The target was an XRE family transcriptional regulator: MQTEDSQKVIKRFFEALRYLKDEKIIRGKQTFTRAHEINRWNMNTLEKDPSRDIFQAAWLTYLVNDYGVSATWLLTGRGDILLYKKDKSGTEGKK

The starting antibody Fv, numbered sequentially along each chain, was: VH: QVQLQQSGPRLVRPSQTLSLTCAISGDSISAVGASWSWIRQSPSRGLEWLGRTYLRVSWNNDYAVSVKSRITVNPDTSRNQFTLQLNSVTPEDTALYYCARQFGYLPASEFDYWGQGTLVTVSS VL: QSALTQPASVSGSPGQSITISCTGTSSDVGNLKLVSWYQQHPDKAPKVLLYDVDERPSGVSSRFSGSKSGNTASLTISGLQAEDQADYHCSSSASKNTSVFGGGTKLTVL

Predicted starting complex, target first:
């Protein structure tokens, strides 16, 4: 069983996946699970019940390294969800 | 609409460096979730992926084993373009060269936008 | 000697269905998890027909469909038309974060 604070981190993990999909950076959770050989059934089960003992800390690292998701935001909910963002001129800046 | 425009010389002498440029419009070379590849095509080898560049934490490259010792793919963010450099060319490097955008980069998947192609001949 | 094997040629008559195979020949391509298919008319750049085995981009006819079984991916073209005469290429992700293409298949519409 995941602790309450761990469940909050897991919920932000799924919020990040939703954000990436809405921004058309990924096509869905399967983009992530295929890239990292994660069982999609386990991913769907965890999304419905974050208390399940399924989550791996490496999944946070994958979001940070693959897509520039903020580790601070994942762990605490503070700040912007992405460290990098695309602007209209094609320039990317870190936050 | 994403468009890729290629430029560079069409004749290169053996032992020299083949250099091509791909200019991007309608997207950013720094786009999260995209990678930028070079592919070549010849009658003897068909389509052959050569390498890519993409921004993930920092600029990264992946190269085909067959050319890894000779290839460099570089981004140019100020001009929104990327380049191919292939060193020490031989007549076996004669091919039609394409640049393309790939979706993703762990792993990269389909090539959804292609440049117009540049036929490069390596000959004395 | 491609890591992906395609038949060199296939043919069919208008209105028929044909299937083009793409078989992984080494562990480098795994189970063909991210297969894509390209159509190439003479003197043109390839154009993506399918990605992720069976997904169609906007604007691609539903006559093109894809499937995978084991180490073999398949492109099926139903209701064959004269404009389908072209070269067809498969592609897959491969080991060490590389990409590979099949040898290509020439489709002749009889």
């Amino acid at each position: 069983m995941q602790t309450e604070d761990s469940q909050k981190v897991i919920k932000r993990f799924f919020e990040a996946l939703r954000y990436l999909k809405d921004e058309k950076i990924i096509r869905g959770k399967q983009t992530f699970t295929r890239a990292h050989e994660i069982n999609r059934w386990n991913m769907n089960t965890l999304e419905k019940d974050p208390s399940r003992d399924i989550f791996q800390a490496a999944w946070l690292t994958y979001l940070v390294n693959d897509y520039g998701v903020s580790a601070t935001w994942l762990l605490t909910g503070r700040g912007d969800i992405l460290l990098y963002k695309k602007d209209k001129s094609g320039t990317e800046g870190k936050k | 609409q994403v468009q890729l425009q290629q430029s560079g010389p069409r004749l290169v002498r053996p032992s020299q460096t083949l250099s091509l440029t791909c200019a991007i419009s309608g997207d950013s070379i720094s786009a999260v979730g995209a990678s930028w590849s070079w592919i070549r095509q010849s009658p003897s080898r068909g389509l052959e992926w050569l390498g890519r560049t993409y921004l993930r934490v920092s600029w990264n490259n992946d190269y085909a084993v067959s050319v890894k010792s000779r290839i460099t793919v570089n981004p140019d963010t100020s001009r929104n373009q990327f380049t191919l450099q292939l060193n020490s060319v031989t007549p076996e490097d004669t091919a039609l060269y394409y640049c393309a955008r790939q979706f993703g980069y762990l792993p990269a998947s389909e090539f959804d936008y292609w440049g117009q192609g540049t036929l490069v001949t390596v000959s004395s | 000697q491609s890591a992906l094997t395609q038949p060199a040629s296939v043919s069919g008559s208008p209105g028929q269905s044909i299937t083009i195979s793409c078989t992984g020949t080494s562990s480098d391509v795994g189970n063909l998890k991210l297969v894509s298919w390209y159509q190439q008319h003479p003197d043109k750049a390839p154009k993506v027909l399918l990605y992720d085995v069976d997904e169609r981009p906007s604007g691609v006819s539903s006559r093109f469909s894809g499937s995978k079984s084991g180490n073999t991916a398949s492109l099926t073209i139903s209701g064959l038309q004269a404009e389908d005469q072209a070269d067809y290429h498969c592609s897959s992700s491969a080991s060490k974060n590389t990409s590979v293409f099949g040898g290509g298949t020439k489709l002749t519409v009889l």

All structures and binding effects reported here, however plausible, were computed rather than measured.

The first mutant combined heavy-chain R56M and E110D in the starting design, which had no reliable pose from which to assign contacts. Under these replacements, predicted affinity hardly moved. The pose remained uncertain, and the starting design stayed the incumbent.

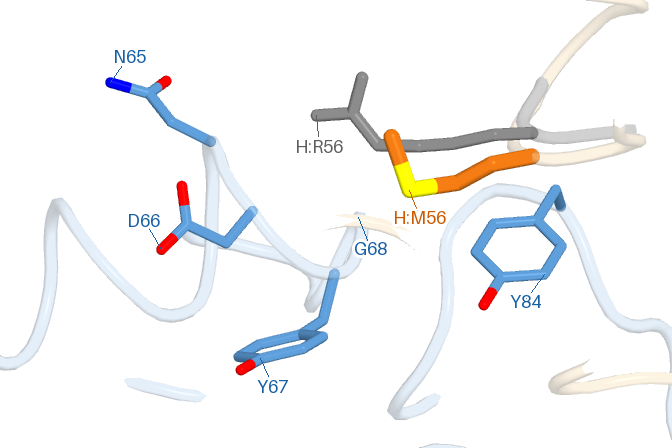
Heavy-chain R56M near target D66, Y67 and Y84, with the old side chain gray, the new one orange and target residues blue. Dashes in these pictures mark polar contacts in a single prediction; the discussion ignores those that don't recur across predictions.

The next mutant paired heavy-chain R56M with light-chain S93A, again without assignable prior contacts. The pair was a large gain for predicted binding and was carried forward. A defined pose emerged, with heavy-chain M56 against target D66, Y67, G68 and Y84, while light-chain A93 made no persistent contact. Uncharged methionine plausibly suited this aromatic patch, although it had not sufficed alongside heavy-chain E110D.

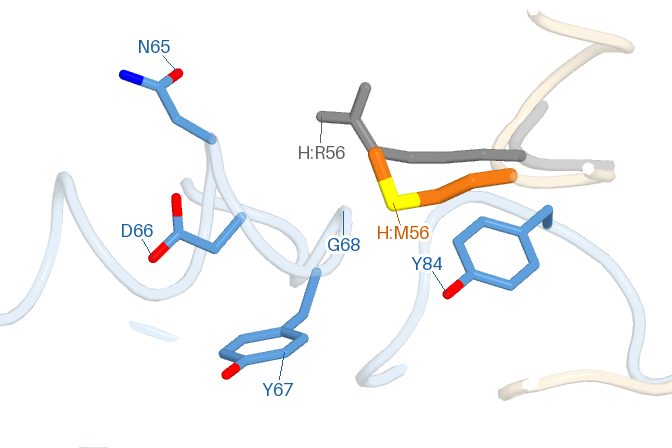
Heavy-chain R56M beside target D66, Y67, G68 and Y84.

Light-chain G30K and Y51W replaced a noncontacting glycine and a framework tyrosine lying against target R27. Relative to the incumbent, they strengthened the modelled association and were retained. Light-chain W51 still met R27, perhaps offering its charge a broader aromatic face, while light-chain K30 found no lasting partner. Light-chain N31 also gained a hydrogen bond to target E37, and light-chain D52 reached target T31. Neither replacement could be credited alone.

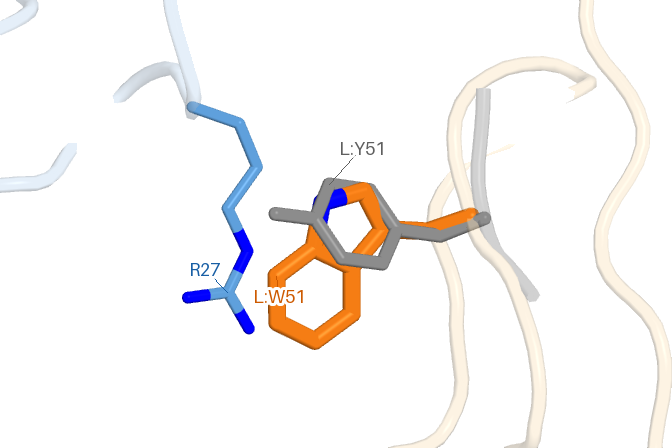
Light-chain Y51W beside target R27.

Heavy-chain L55N and light-chain K33Y altered a leucine grazing target Y84 and a lysine contacting target A35 and E37. Predicted affinity fell sharply, and no reliable pose remained. Removing a positive charge beside E37 may have contributed.

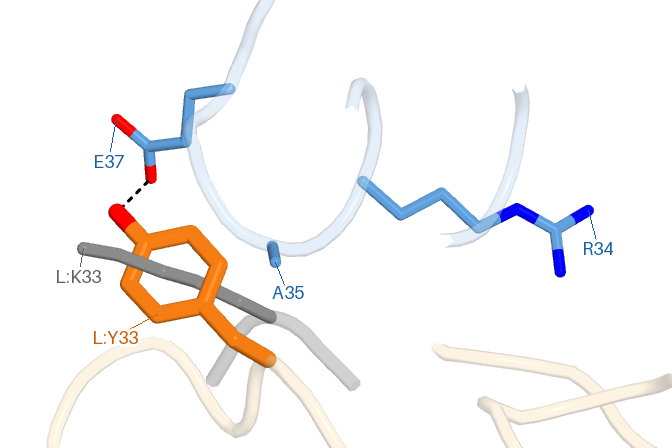
Light-chain K33Y near target R34, A35 and E37.

Heavy-chain E110P and light-chain W51Y changed two partners of target R27, a salt-bridging glutamate and the tryptophan. The result was a large loss for computed binding, with the pose unresolved. Because tyrosine had supported a pose earlier, suspicion fell on proline, which removes the charge and constrains the backbone.

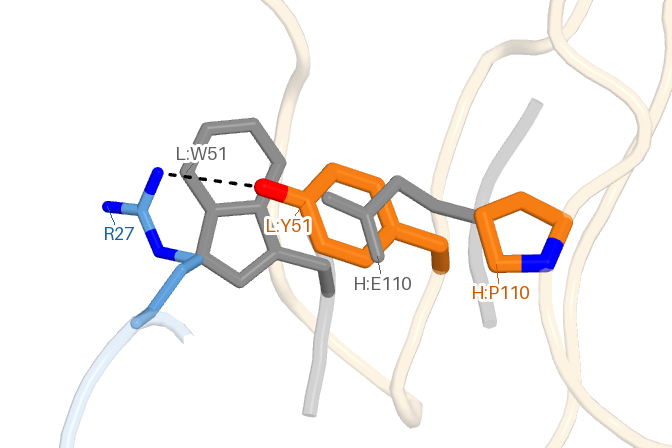
Light-chain W51Y and heavy-chain E110P around target R27.

Heavy-chain Y105R and E110R replaced that same glutamate and a tyrosine that contacted target I25, Y67 and Y84, hydrogen-bonding to the last. Relative to the incumbent, the modelled association weakened greatly. No dependable complex emerged, plausibly reflecting lost aromatic packing and repulsion from target R27.

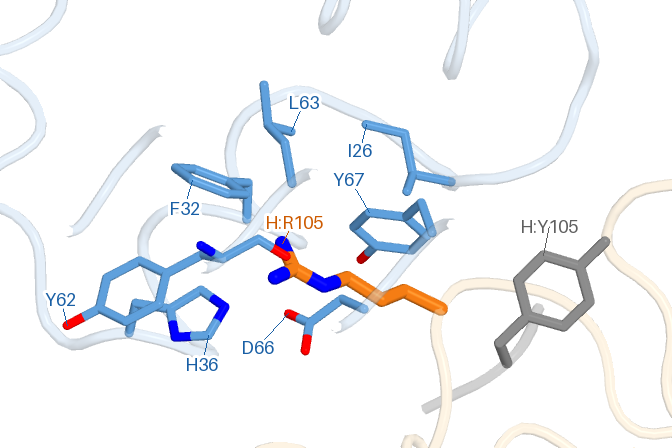
Heavy-chain Y105R near target I26, F32, D66 and Y67.

Heavy-chain S28K, V32M and F103A changed a noncontacting serine, a valine against target I25, Y84 and K85, and a phenylalanine spanning target K24 to R27. Under these replacements, expected affinity dropped steeply. Placement became uncertain; removal of the phenyl ring was a plausible cause but was not isolated.

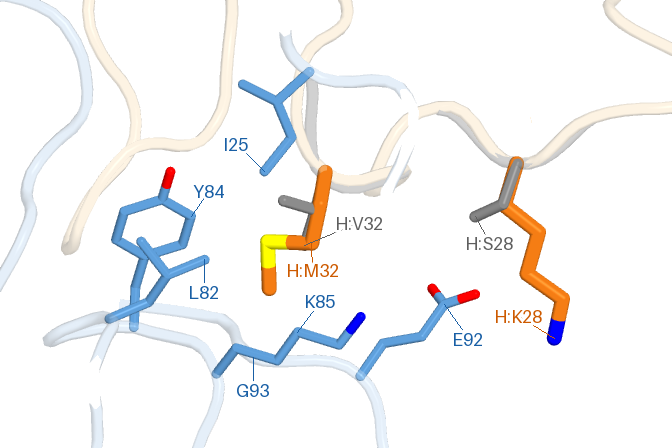
Heavy-chain V32M and S28K with target I25, Y84 and K85.

Heavy-chain V57L and F103E altered a valine touching target L83 and the same phenylalanine. This was a severe loss for predicted binding, leaving no trustworthy pose. Glutamate may have been a poor substitute for the ring despite nearby target K24 and R27, though leucine could also have been responsible.

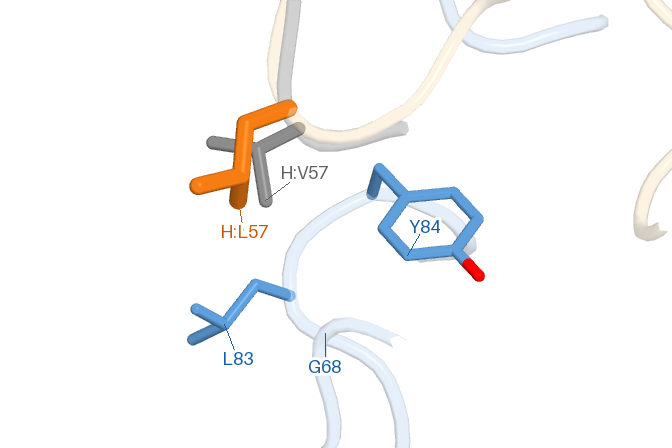
Heavy-chain V57L near target G68, L83 and Y84.

Heavy-chain F103L and D112I replaced the phenylalanine and an aspartate salt-bridged to target R27. The computed association was much weaker than the incumbent's, and its geometry was unresolved. Leucine preserved hydrophobic character, but losing the ring, the acid or both probably undermined the grip on R27.

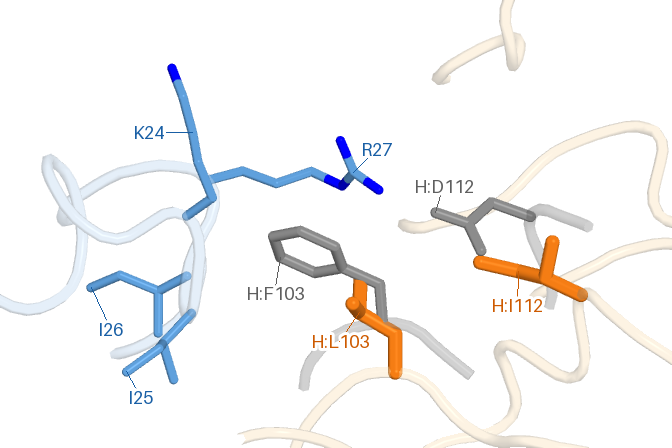
Heavy-chain F103L and D112I beside target K24, I25, I26 and R27.

Heavy-chain S58Y and light-chain W51K changed a serine without lasting contacts and the tryptophan against target R27. Predicted affinity moved far downward, and the binder could not be placed reliably. Lysine likely set a repulsive charge where an aromatic face had met the arginine.

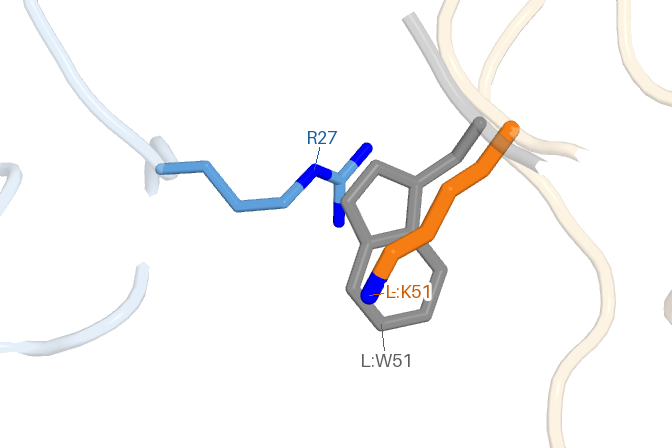
Light-chain W51K beside target R27.

Heavy-chain V57L and light-chain K33R conservatively replaced the valine on target L83 and the lysine on target A35 and E37. The pair was a major loss for modelled binding. No credible pose remained, so contacts could not explain the effect.

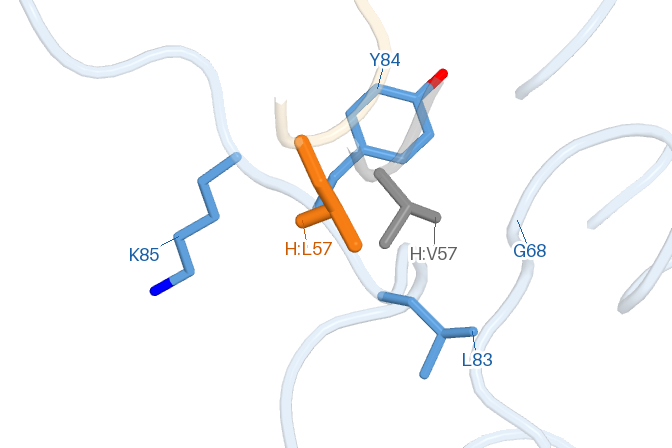
Heavy-chain V57L with target G68, L83, Y84 and K85.

Light-chain N31K and K33R changed the asparagine hydrogen-bonded to target E37 and the same lysine. They left the predicted association essentially unaltered and were not retained. Both new residues formed salt bridges with E37, and the arginine hydrogen-bonded to the target A35 backbone. Desolvation costs may have offset these interactions. Tolerance of K33R here suggested that heavy-chain V57L, alone or in combination, had caused the preceding loss.

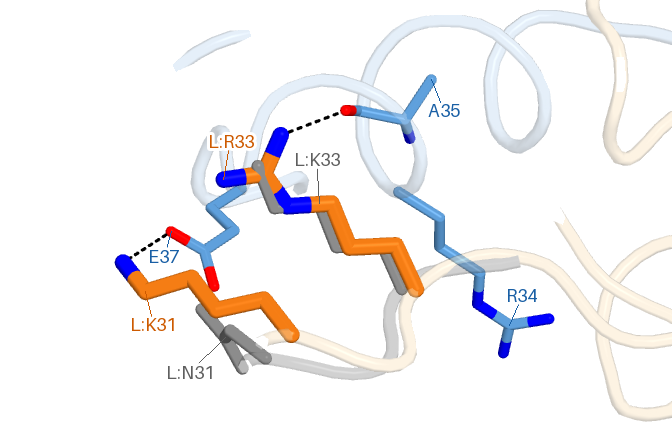
Light-chain N31K and K33R near target R34, A35 and E37.

Heavy-chain V57I and light-chain N31Y altered partners of target L83 and E37, respectively. Computed affinity stayed about level, and the incumbent stood. Isoleucine reached target Y84 as well as L83, whereas tyrosine held no stable contact. The effects may have cancelled, or both may have been small.

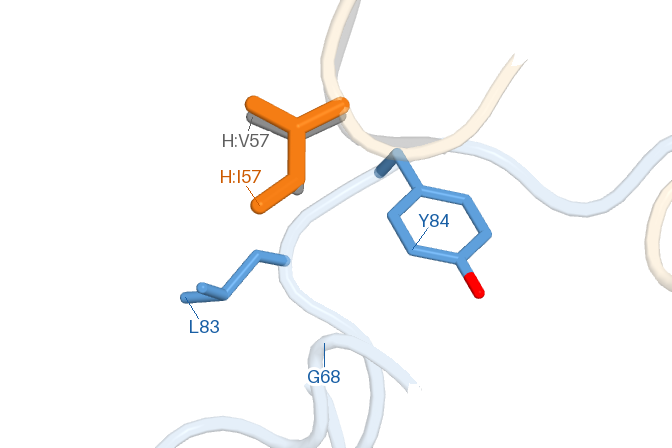
Heavy-chain V57I near target G68, L83 and Y84.

Heavy-chain F103I and light-chain W51Y replaced the phenylalanine along target K24 to R27 and the tryptophan against R27. This mutant was a substantial loss for modelled binding and had no definite pose. With tyrosine previously tolerated, the likelier explanation was that branched isoleucine could not stand in for a flat ring.

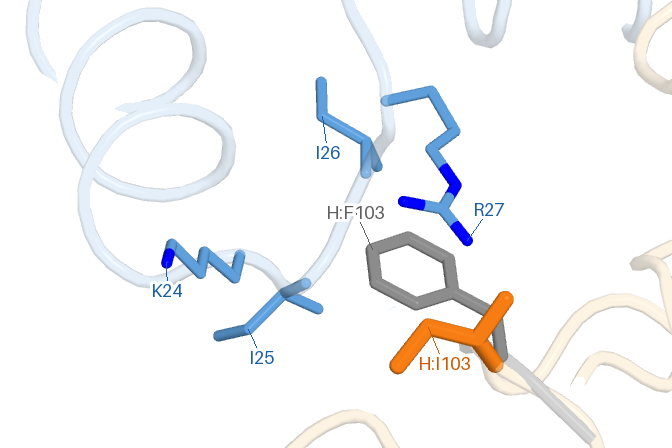
Heavy-chain F103I beside target K24, I25, I26 and R27.

Heavy-chain Y105N and light-chain N31G shortened the residue against target I25, Y67 and Y84 and the one bonded to target E37. Relative to the incumbent, they greatly weakened the predicted association, leaving no settled pose. Since the E37 hydrogen bond had earlier appeared dispensable, the missing aromatic ring was the more probable cause.

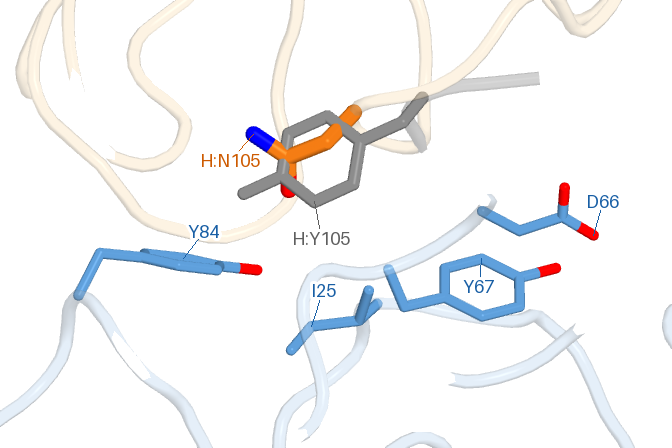
Heavy-chain Y105N near target I25, D66, Y67 and Y84.

Heavy-chain S30N, L55K and S58W changed two serines without persistent contacts and the leucine grazing target Y84. Under these replacements, computed affinity declined sharply. The new tryptophan lay against Y84, while the asparagine and lysine found no lasting partners. Heavy-chain V32 and M56 lost their contacts with Y84, and heavy-chain Y105 its hydrogen bond, suggesting that the bulky ring had displaced them.

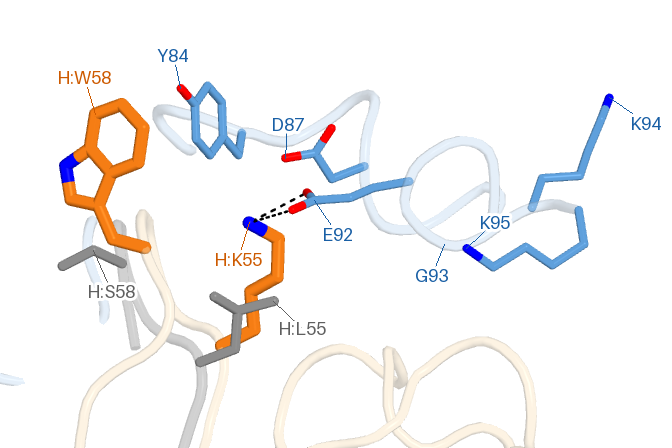
Heavy-chain S58W and L55K near target Y84, D87 and E92.

Heavy-chain S35T, V57E and E110D replaced a noncontacting serine, the valine on target L83 and the glutamate salt-bridged to target R27. Together they were a gain for predicted binding and were retained. Heavy-chain E57 lay against target L83 and Y84, heavy-chain D110 kept the salt bridge, and heavy-chain T35 made no stable contact. Elsewhere, heavy-chain M56 left target D66, heavy-chain F103 left target I25, and heavy-chain Y105 lost its hydrogen bond to target Y84. Glutamate's longer reach or a better-fitting salt bridge may have helped, but the contacts did not clearly explain the gain, and no replacement was isolated.

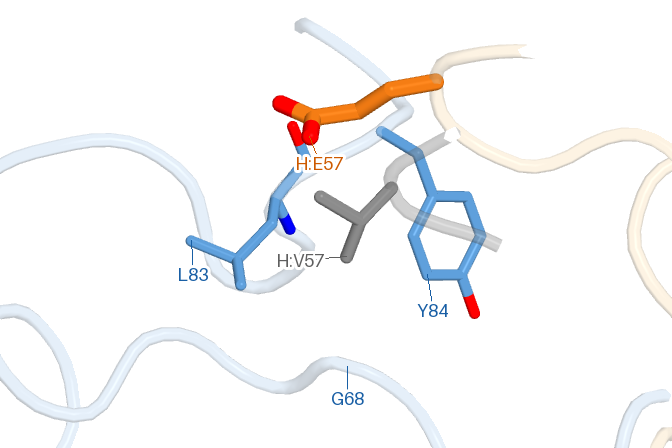
Heavy-chain V57E near target G68, L83 and Y84.

This mutant was the best design overall, with a well-defined modelled interface and far better predicted binding than the start. It carried heavy-chain S35T, R56M, V57E and E110D and light-chain G30K, Y51W and S93A.

Its sequence was: VH: QVQLQQSGPRLVRPSQTLSLTCAISGDSISAVGATWSWIRQSPSRGLEWLGRTYLMESWNNDYAVSVKSRITVNPDTSRNQFTLQLNSVTPEDTALYYCARQFGYLPASDFDYWGQGTLVTVSS VL: QSALTQPASVSGSPGQSITISCTGTSSDVKNLKLVSWYQQHPDKAPKVLLWDVDERPSGVSSRFSGSKSGNTASLTISGLQAEDQADYHCSSAASKNTSVFGGGTKLTVL

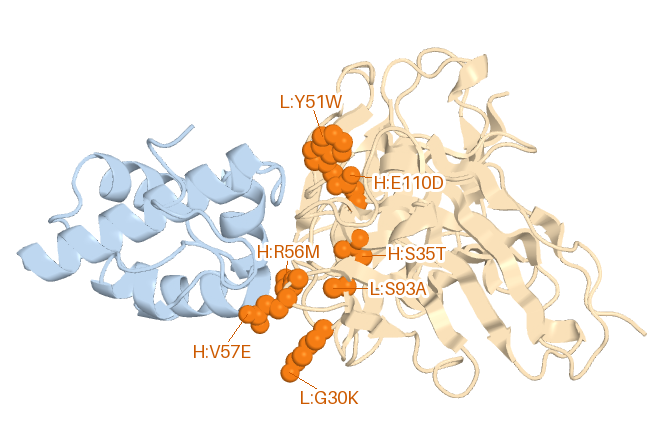
The whole final complex, with the target pale blue, the binder pale orange and side chains differing from the start as orange spheres.

Overall, the predictions favored surrounding target R27 with acids at heavy-chain 110 and 112 and aromatic rings at heavy-chain 103 and light-chain 51. They also favored largely nonpolar packing on the patch around target I25, Y67, L83 and Y84, supplied by heavy-chain V32, M56, Y105 and L106, where the tyrosine's ring seemed to matter more than its hydrogen bond. Heavy-chain 57 accommodated valine, isoleucine or glutamate. Light-chain K33 placed a positive charge by target E37, light-chain D52 hydrogen-bonded to target T31, and light-chain D54 formed a salt bridge with target R34, which light-chain L34 and V53 also contacted.

Although every replacement was tested in combination, the predictions argued against removing the rings at heavy-chain 103 and 105, removing acids or adding positive charge around target R27, placing leucine at heavy-chain 57, and crowding target Y84 with a bulky residue at heavy-chain 58.